User: The target is a WYL domain-containing protein: MAVAYQQRASLAGTCGIPRESERVPVRVDYSIEGGLVTERRVRPRRIHWSDGRSWVVTSIYDRREFGRRSFGNLCICWVVCVAGQRRELWWEHGDWFVAKYSGLARGALAQG

The starting minibinder is: GPDLDDDDQHFIRVVLDDRFRALAARDPRIRAHPGDKNRFVDQVFARALRSPDFLRRLEAAGDDAALFALFDEELERHLQ

Here is the predicted structure of the unmutated complex.
Amino acid sequence: MAVAYQQRASLAGTCGIPRESERVPVRVDYSIEGGLVTERRVRPRRIHWSDGRSWVVTSIYDRREFGRRSFGNLCICWVVCVAGQRRELWWEHGDWFVAKYSGLARGALAQG
Amino acid sequence: GPDLDDDDQHFIRVVLDDRFRALAARDPRIRAHPGDKNRFVDQVFARALRSPDFLRRLEAAGDDAALFALFDEELERHLQ
Repeated sequence: MAVAYQQRASLAGTCGIPRESERVPVRVDYSIEGGLVTERRVRPRRIHWSDGRSWVVTSIYDRREFGRRSFGNLCICWVVCVAGQRRELWWEHGDWFVAKYSGLARGALAQG
Repeated sequence: GPDLDDDDQHFIRVVLDDRFRALAARDPRIRAHPGDKNRFVDQVFARALRSPDFLRRLEAAGDDAALFALFDEELERHLQ
């Protein structure tokens, strides 16, 4: 098996990054901020669950980056406010997700 | 200023993946091969970052619509 060579690099299971089995996929509407004065950044705006429910992201408290793009193991976490609660929103390899058993994930995992 | 720093590369990659998903929703060829999406986007991303024309157009894009159009064009160029 050419596993190490063919496998996507990941820091999952370290630094608080959810393991793949602990991830609940979501769809995220975002905007691009900056670009006139500073570097451009993705700003999550709304999180959609598979059952059609969604929540507005009212605040971004923090944005944390793990890994490096050049190593292919980049993972990003936004610490956001949704429904009045502080939650973590993750991105890795083109997938947006939340962790199982978080407040956000309970809604998404409701078989939606 | 500097070339693309990590924040610029991160935003480009996130948006490129988003535009790829939008393209995949309308192109049956992509729907037929879902397992290779990341490899395809990795290749488009790497080529775009090495293209002076792409980088010039990226810097010149003045709004989100212009950015999306640029990324869509780049993705479609590589779908041949």

All structures and outcomes here are computed predictions, untested by experiment.

The first round changes binder aspartate 17 to glycine. Asp17, in helix 1, rests against target Gly94. Which way does affinity move?

Reply: Downward, in the prediction, so the starting design remains the template. The variant has no reliable pose, but glycine may loosen the helix as well as remove a contact.

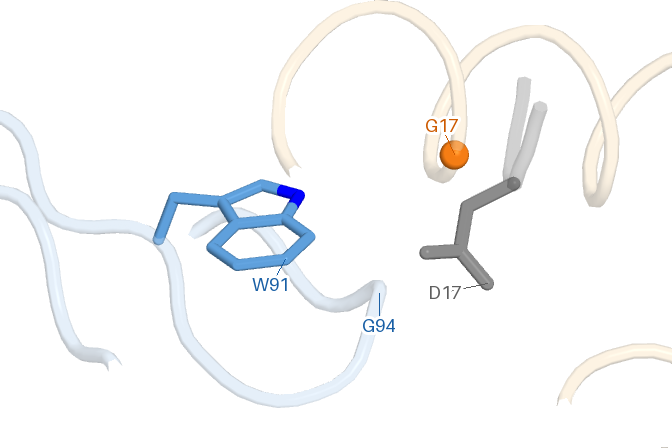
Aspartate 17 to glycine, overlaid on the template's pose near target Trp91 and Gly94, with the old side chain gray, the new orange and target residues blue. Each close-up shows one of several predicted models, with close polar atoms joined by dashes; a bond that most other predictions lack is treated as absent in the text.

User: Binder Val14, in helix 1, touches target Val42 and Trp91. How would you classify valine 14 to threonine?

Reply: As neutral for predicted affinity, so valine stays. The pose shifts, and Thr14 touches target Tyr30 and Val42 and hydrogen-bonds to Trp91. Losses elsewhere, including binder Arg21's bond to target Gly94, may offset the gains.

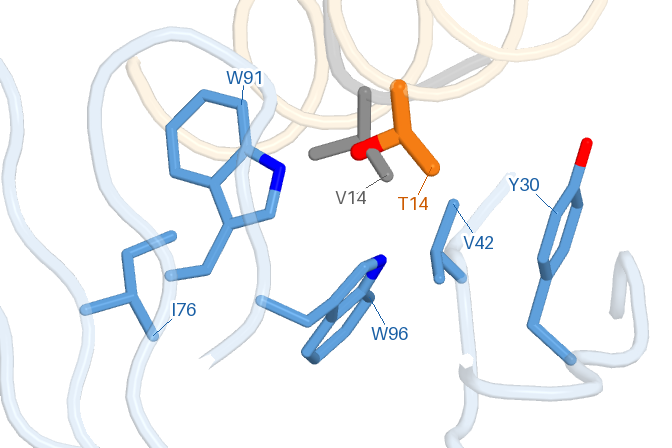
Valine 14 to threonine, with target Tyr30, Val42 and Trp91.

User: What is your verdict on alanine 32 to arginine, at a helix 2 position with no steady target contact?

Reply: Neutral; modelled binding is flat and the template stands. Arginine finds no lasting partner either, probably being too far away.

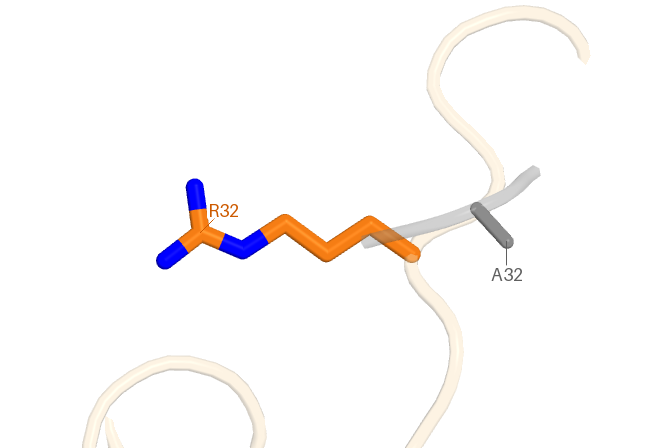
Alanine 32 to arginine, with the old binder overlaid on the new pose and no target residue nearby.

User: In helix 1, Arg21 hydrogen-bonds to target Gly94's backbone and forms a salt bridge with Asp95. Does arginine 21 to histidine give a stronger or weaker binder?

Reply: Neither; it is predicted about on par with the template, which stays. His21 only grazes Gly94, suggesting that those polar links contribute little.

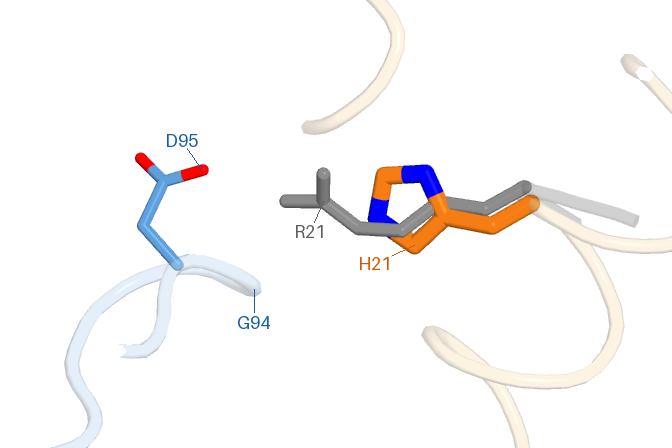
Arginine 21 to histidine, with target Gly94 and Asp95.

User: Phe11, also in helix 1, lies against target Ile32 and Arg40. What is expected from phenylalanine 11 to glutamate?

Reply: Improved binding is expected, and this becomes the template. Glu11 touches target Arg41, hydrogen-bonds to Val42's backbone and forms a salt bridge with Arg63. A carboxylate probably suits this basic patch better than an aromatic ring. Nearby, binder Asp8 gains a bridge to target Arg41, while binder Asp7 loses both of its own.

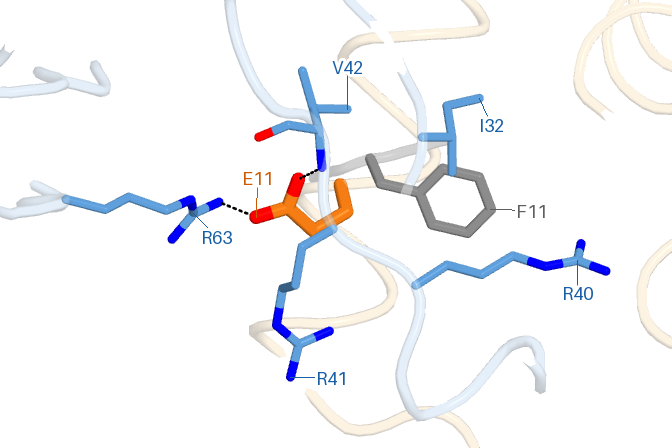
Phenylalanine 11 to glutamate, with target Ile32, Arg40, Arg41, Val42 and Arg63.

User: Neighbouring His10 hydrogen-bonds to target Glu65 and touches Leu74. Should histidine 10 to methionine be adopted or avoided?

Reply: Avoided, as predicted binding drops sharply. No dependable pose emerges, but methionine cannot donate the hydrogen bond to Glu65, which may explain the loss.

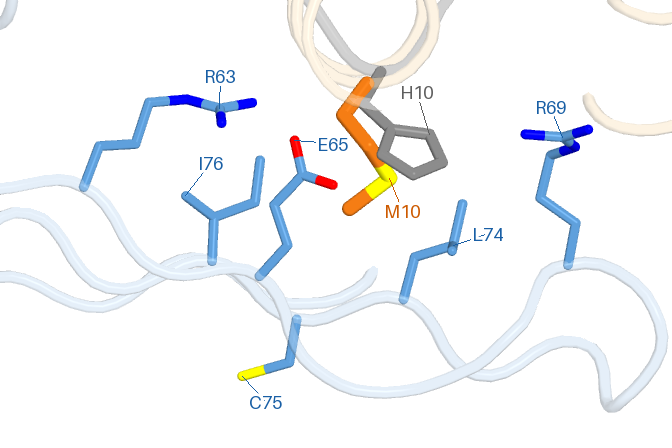
Histidine 10 to methionine, with target Glu65, Arg69 and Leu74.

User: Starting from those same His10 contacts, where does affinity go with histidine 10 to asparagine?

Reply: Far upward, by prediction, making this the template. Asn10 hydrogen-bonds to both target Glu65 and Arg69 while still touching Leu74. Its amide can donate and accept at once, which likely suits this acid and base pair. Binder Asp6 and Gln9 also gain contacts with that arginine.

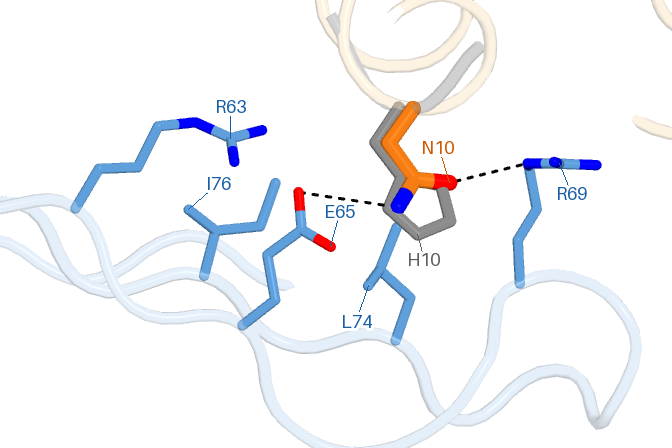
Histidine 10 to asparagine, with target Glu65, Arg69 and Leu74.

User: Val15 in helix 1 sits against target Ile32. Is valine 15 to tryptophan enhancing, neutral or detrimental?

Reply: Strongly detrimental to computed affinity, so valine stays. Trp15 reaches target Ile32, Arg40 and Val42, but the pose shifts, and binder Asp6 and Gln9 lose hold of target Arg69. The bulky ring probably pushes the helix out of place.

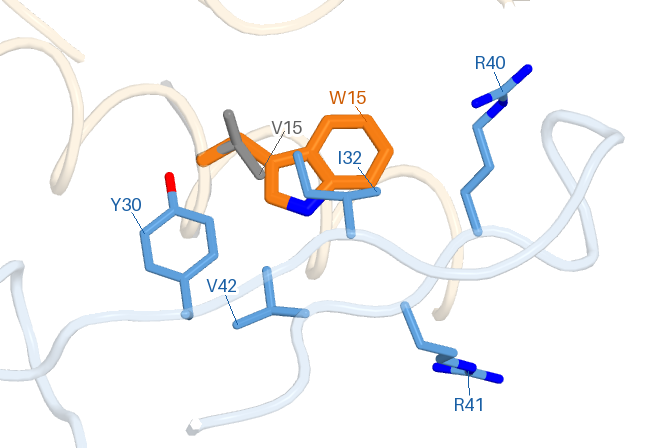
Valine 15 to tryptophan, with target Ile32, Arg40 and Val42.

User: Asp3, in the binder's opening loop, just brushes target Thr38. How do you judge aspartate 3 to arginine?

Reply: Neutral; predicted binding is level and the template is unchanged. Arg3 also only skims Thr38, so charge here seems unimportant.

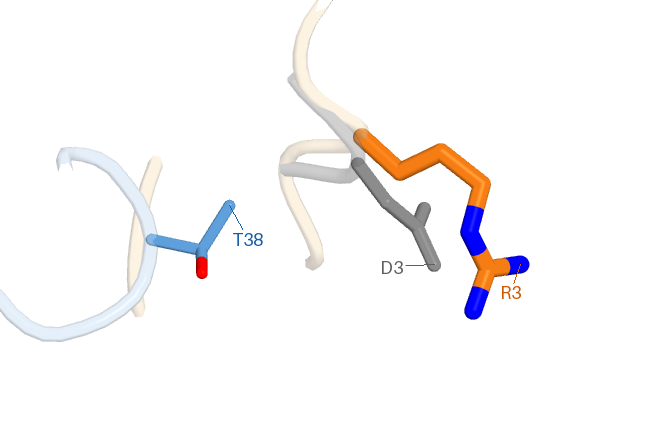
Aspartate 3 to arginine, with target Thr38.

User: This round pairs aspartate 7 to glutamate with glutamine 9 to glutamate in helix 1. Asp7 sits near the like-charged target Glu65, and Gln9 hydrogen-bonds to target Arg69. Stronger or weaker?

Reply: Stronger, as modelled, and both mutations join the template. Glu7 forms salt bridges with target Arg41 and Arg63, and Glu9 with target Arg69, though binder Asp6 loses its bridge there. Longer reach and added charge plausibly help, but neither mutation can be credited alone.

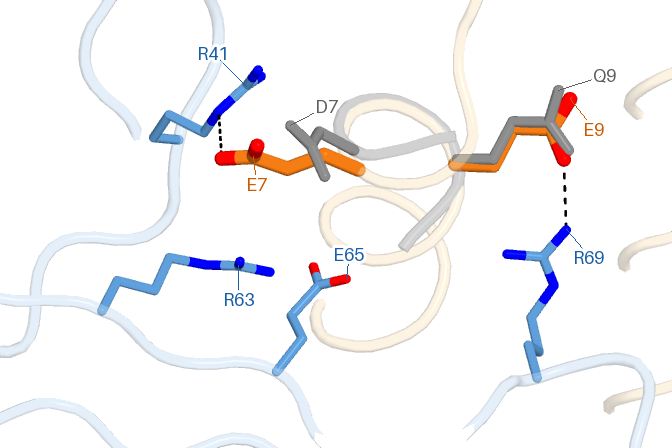
Aspartate 7 to glutamate and glutamine 9 to glutamate, with target Arg41, Arg63, Glu65 and Arg69.

User: Leu16 in helix 1 has no stable target contact. What should I expect from leucine 16 to phenylalanine?

Reply: Binding is expected to stay about the same, so leucine remains. Contacts rearrange elsewhere, but Phe16 likewise fails to engage the target, which probably explains the result.

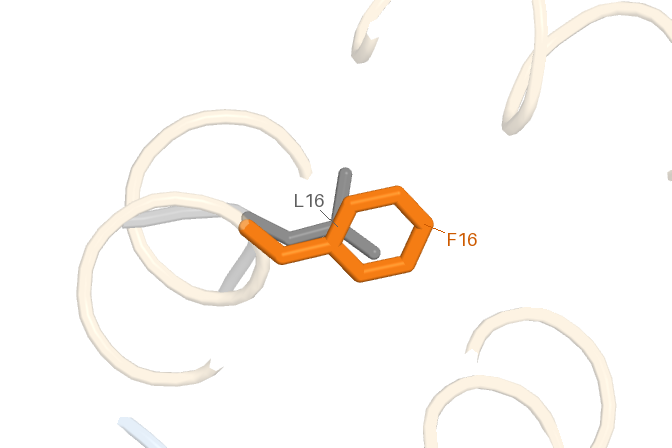
Leucine 16 to phenylalanine, with no target residue close enough to draw.

User: Binder Glu11 engages target Arg41, Val42 and Arg63, while binder Asp17 now touches target Trp91 and Gly94. Should glutamate 11 to alanine plus aspartate 17 to histidine be adopted or avoided?

Reply: Avoided; computed binding falls steeply. The pose shifts, Ala11 keeps only target Arg41, and His17 adds target His93. Losing Glu11's polar bonds may hurt, but this round cannot separate the two mutations.

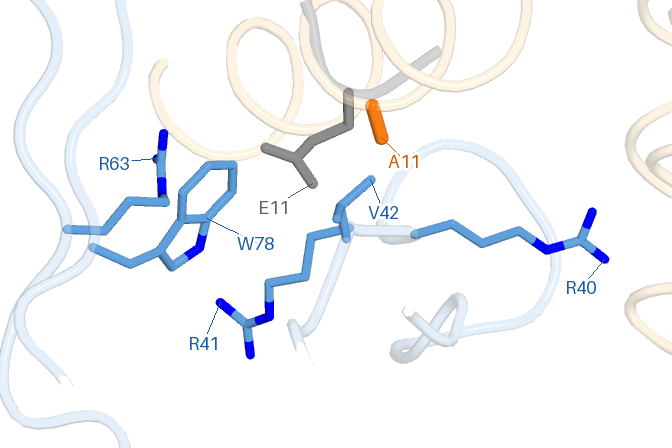
Glutamate 11 to alanine, with target Arg41, Val42 and Arg63.

User: Which way does affinity move with aspartate 17 to histidine alone, starting from those Trp91 and Gly94 contacts?

Reply: Far downward in the prediction, so Asp17 stays. His17 keeps both contacts and adds target His93, yet binder Glu7 loses target Arg63, and binder Asn10 its bond to target Arg69. Since glycine also fares worse, aspartate's size or charge may help seat the helix, though the local contacts do not show how.

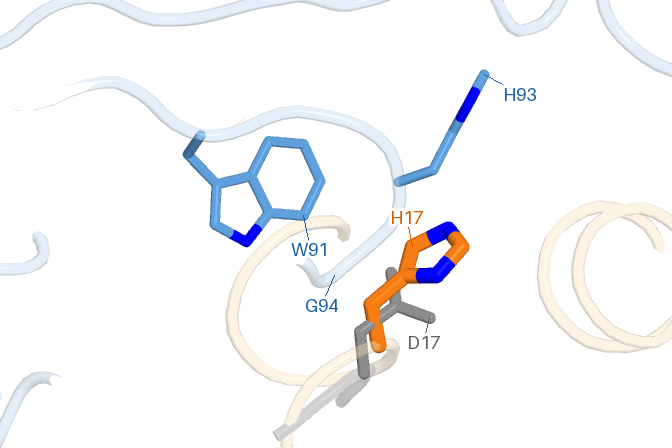
Aspartate 17 to histidine, with target Trp91, His93 and Gly94.

User: Binder Asn10 hydrogen-bonds to target Glu65 and Arg69 and touches Leu74. How would you classify asparagine 10 to leucine?

Reply: As highly detrimental to predicted affinity; the template holds. The pose is uncertain, but leucine is similar in size and nonpolar, so, as with methionine, missing hydrogen bonds are the likely cause.

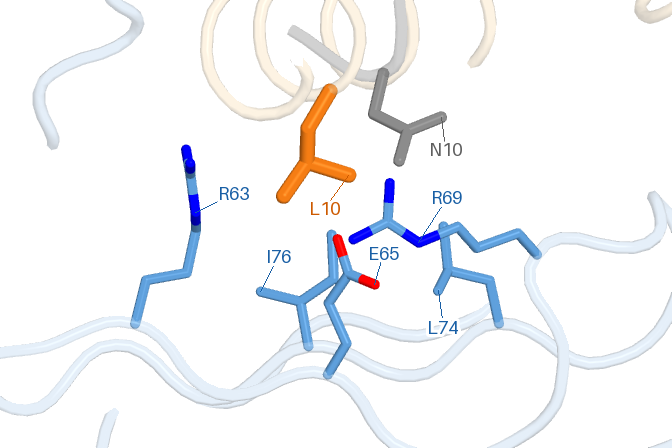
Asparagine 10 to leucine, with target Glu65, Arg69 and Leu74.

User: Lys37 in helix 3 makes no consistent target contact. What is the verdict on lysine 37 to isoleucine?

Reply: Neutral; modelled binding is flat, and lysine stays. Isoleucine makes none either, so this position appears peripheral.

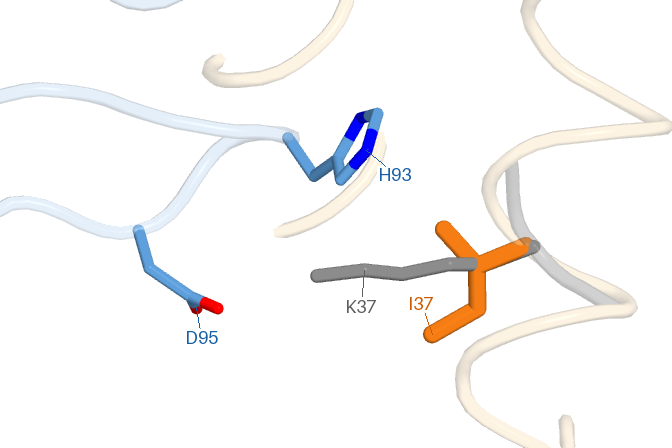
Lysine 37 to isoleucine, with target His93 and Asp95.

User: Binder Glu11 bonds to target Val42 and Arg63, and Arg13 in helix 1 leans on target Arg69. Is glutamate 11 to alanine with arginine 13 to glutamate stronger or weaker?

Reply: Much weaker, by prediction, so neither is kept. Ala11 merely brushes target Arg40 and Val42, Glu13 touches target Arg69 and Trp91, and binder Asn10 loses its bond to that arginine. Removing Glu11's carboxylate is a plausible cause, but neither mutation is tested alone.

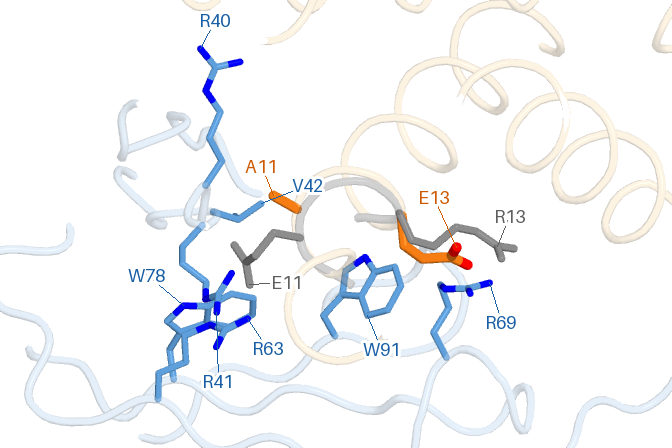
Glutamate 11 to alanine and arginine 13 to glutamate, with target Arg40, Val42, Arg63, Arg69 and Trp91.

User: What is expected from asparagine 10 to histidine, replacing the amide that links target Glu65 and Arg69?

Reply: Diminished binding is expected, so Asn10 stays. His10 bonds to Glu65 and touches Arg69 and Leu74, but makes no hydrogen bond to Arg69. That supports the idea that the second bond matters.

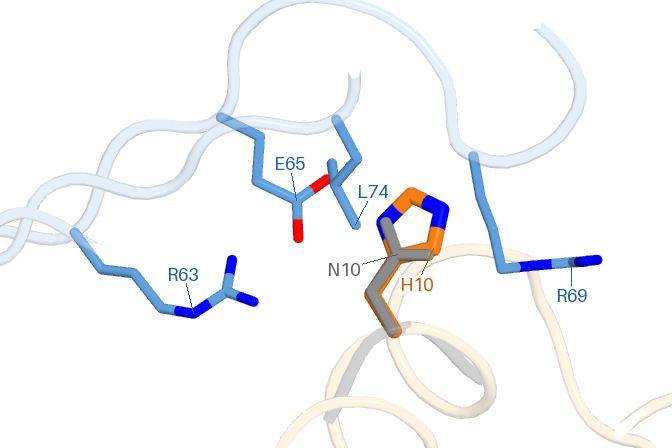
Asparagine 10 to histidine, with target Glu65, Arg69 and Leu74.

User: Which design is best overall?

Reply: The template from round ten, predicted to bind far better than the start: GPDLDDEDENEIRVVLDDRFRALAARDPRIRAHPGDKNRFVDQVFARALRSPDFLRRLEAAGDDAALFALFDEELERHLQ

It carries aspartate 7 to glutamate, glutamine 9 to glutamate, histidine 10 to asparagine and phenylalanine 11 to glutamate.

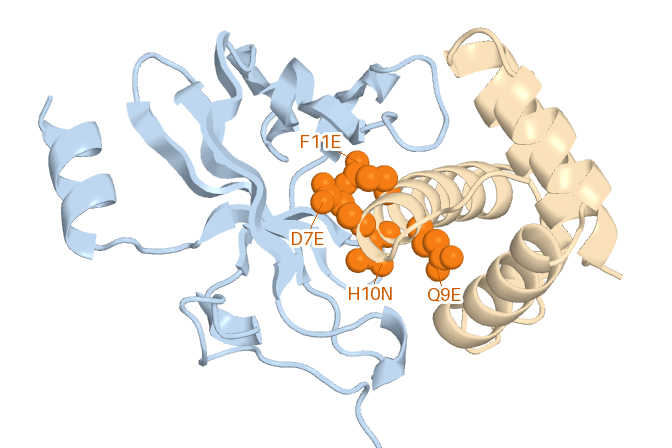
The final complex, with the target pale blue, the binder pale orange and side chains that differ from the start as orange spheres.

User: What does this target want from a binder?

Reply: The predictions favor an acidic helix 1 facing the target's arginines: glutamate at 11 for target Arg63 and the Val42 backbone, and glutamates at 7 and 9, tested only together, for target Arg41, Arg63 and Arg69. At binder position 10 they favor asparagine, which bonds to both target Glu65 and Arg69. Histidine does less well, and methionine and leucine do badly.

Further along the binder, they favor compact valine at 15 against target Ile32, and aspartate at 17 beside target Trp91 and Gly94. Position 14 accepts valine or threonine, and the mutations tried at 3, 16, 21, 32 and 37 matter little. They argue against nonpolar side chains at 10, tryptophan's bulk at 15, glycine or histidine at 17, and probably giving up the carboxylate at 11.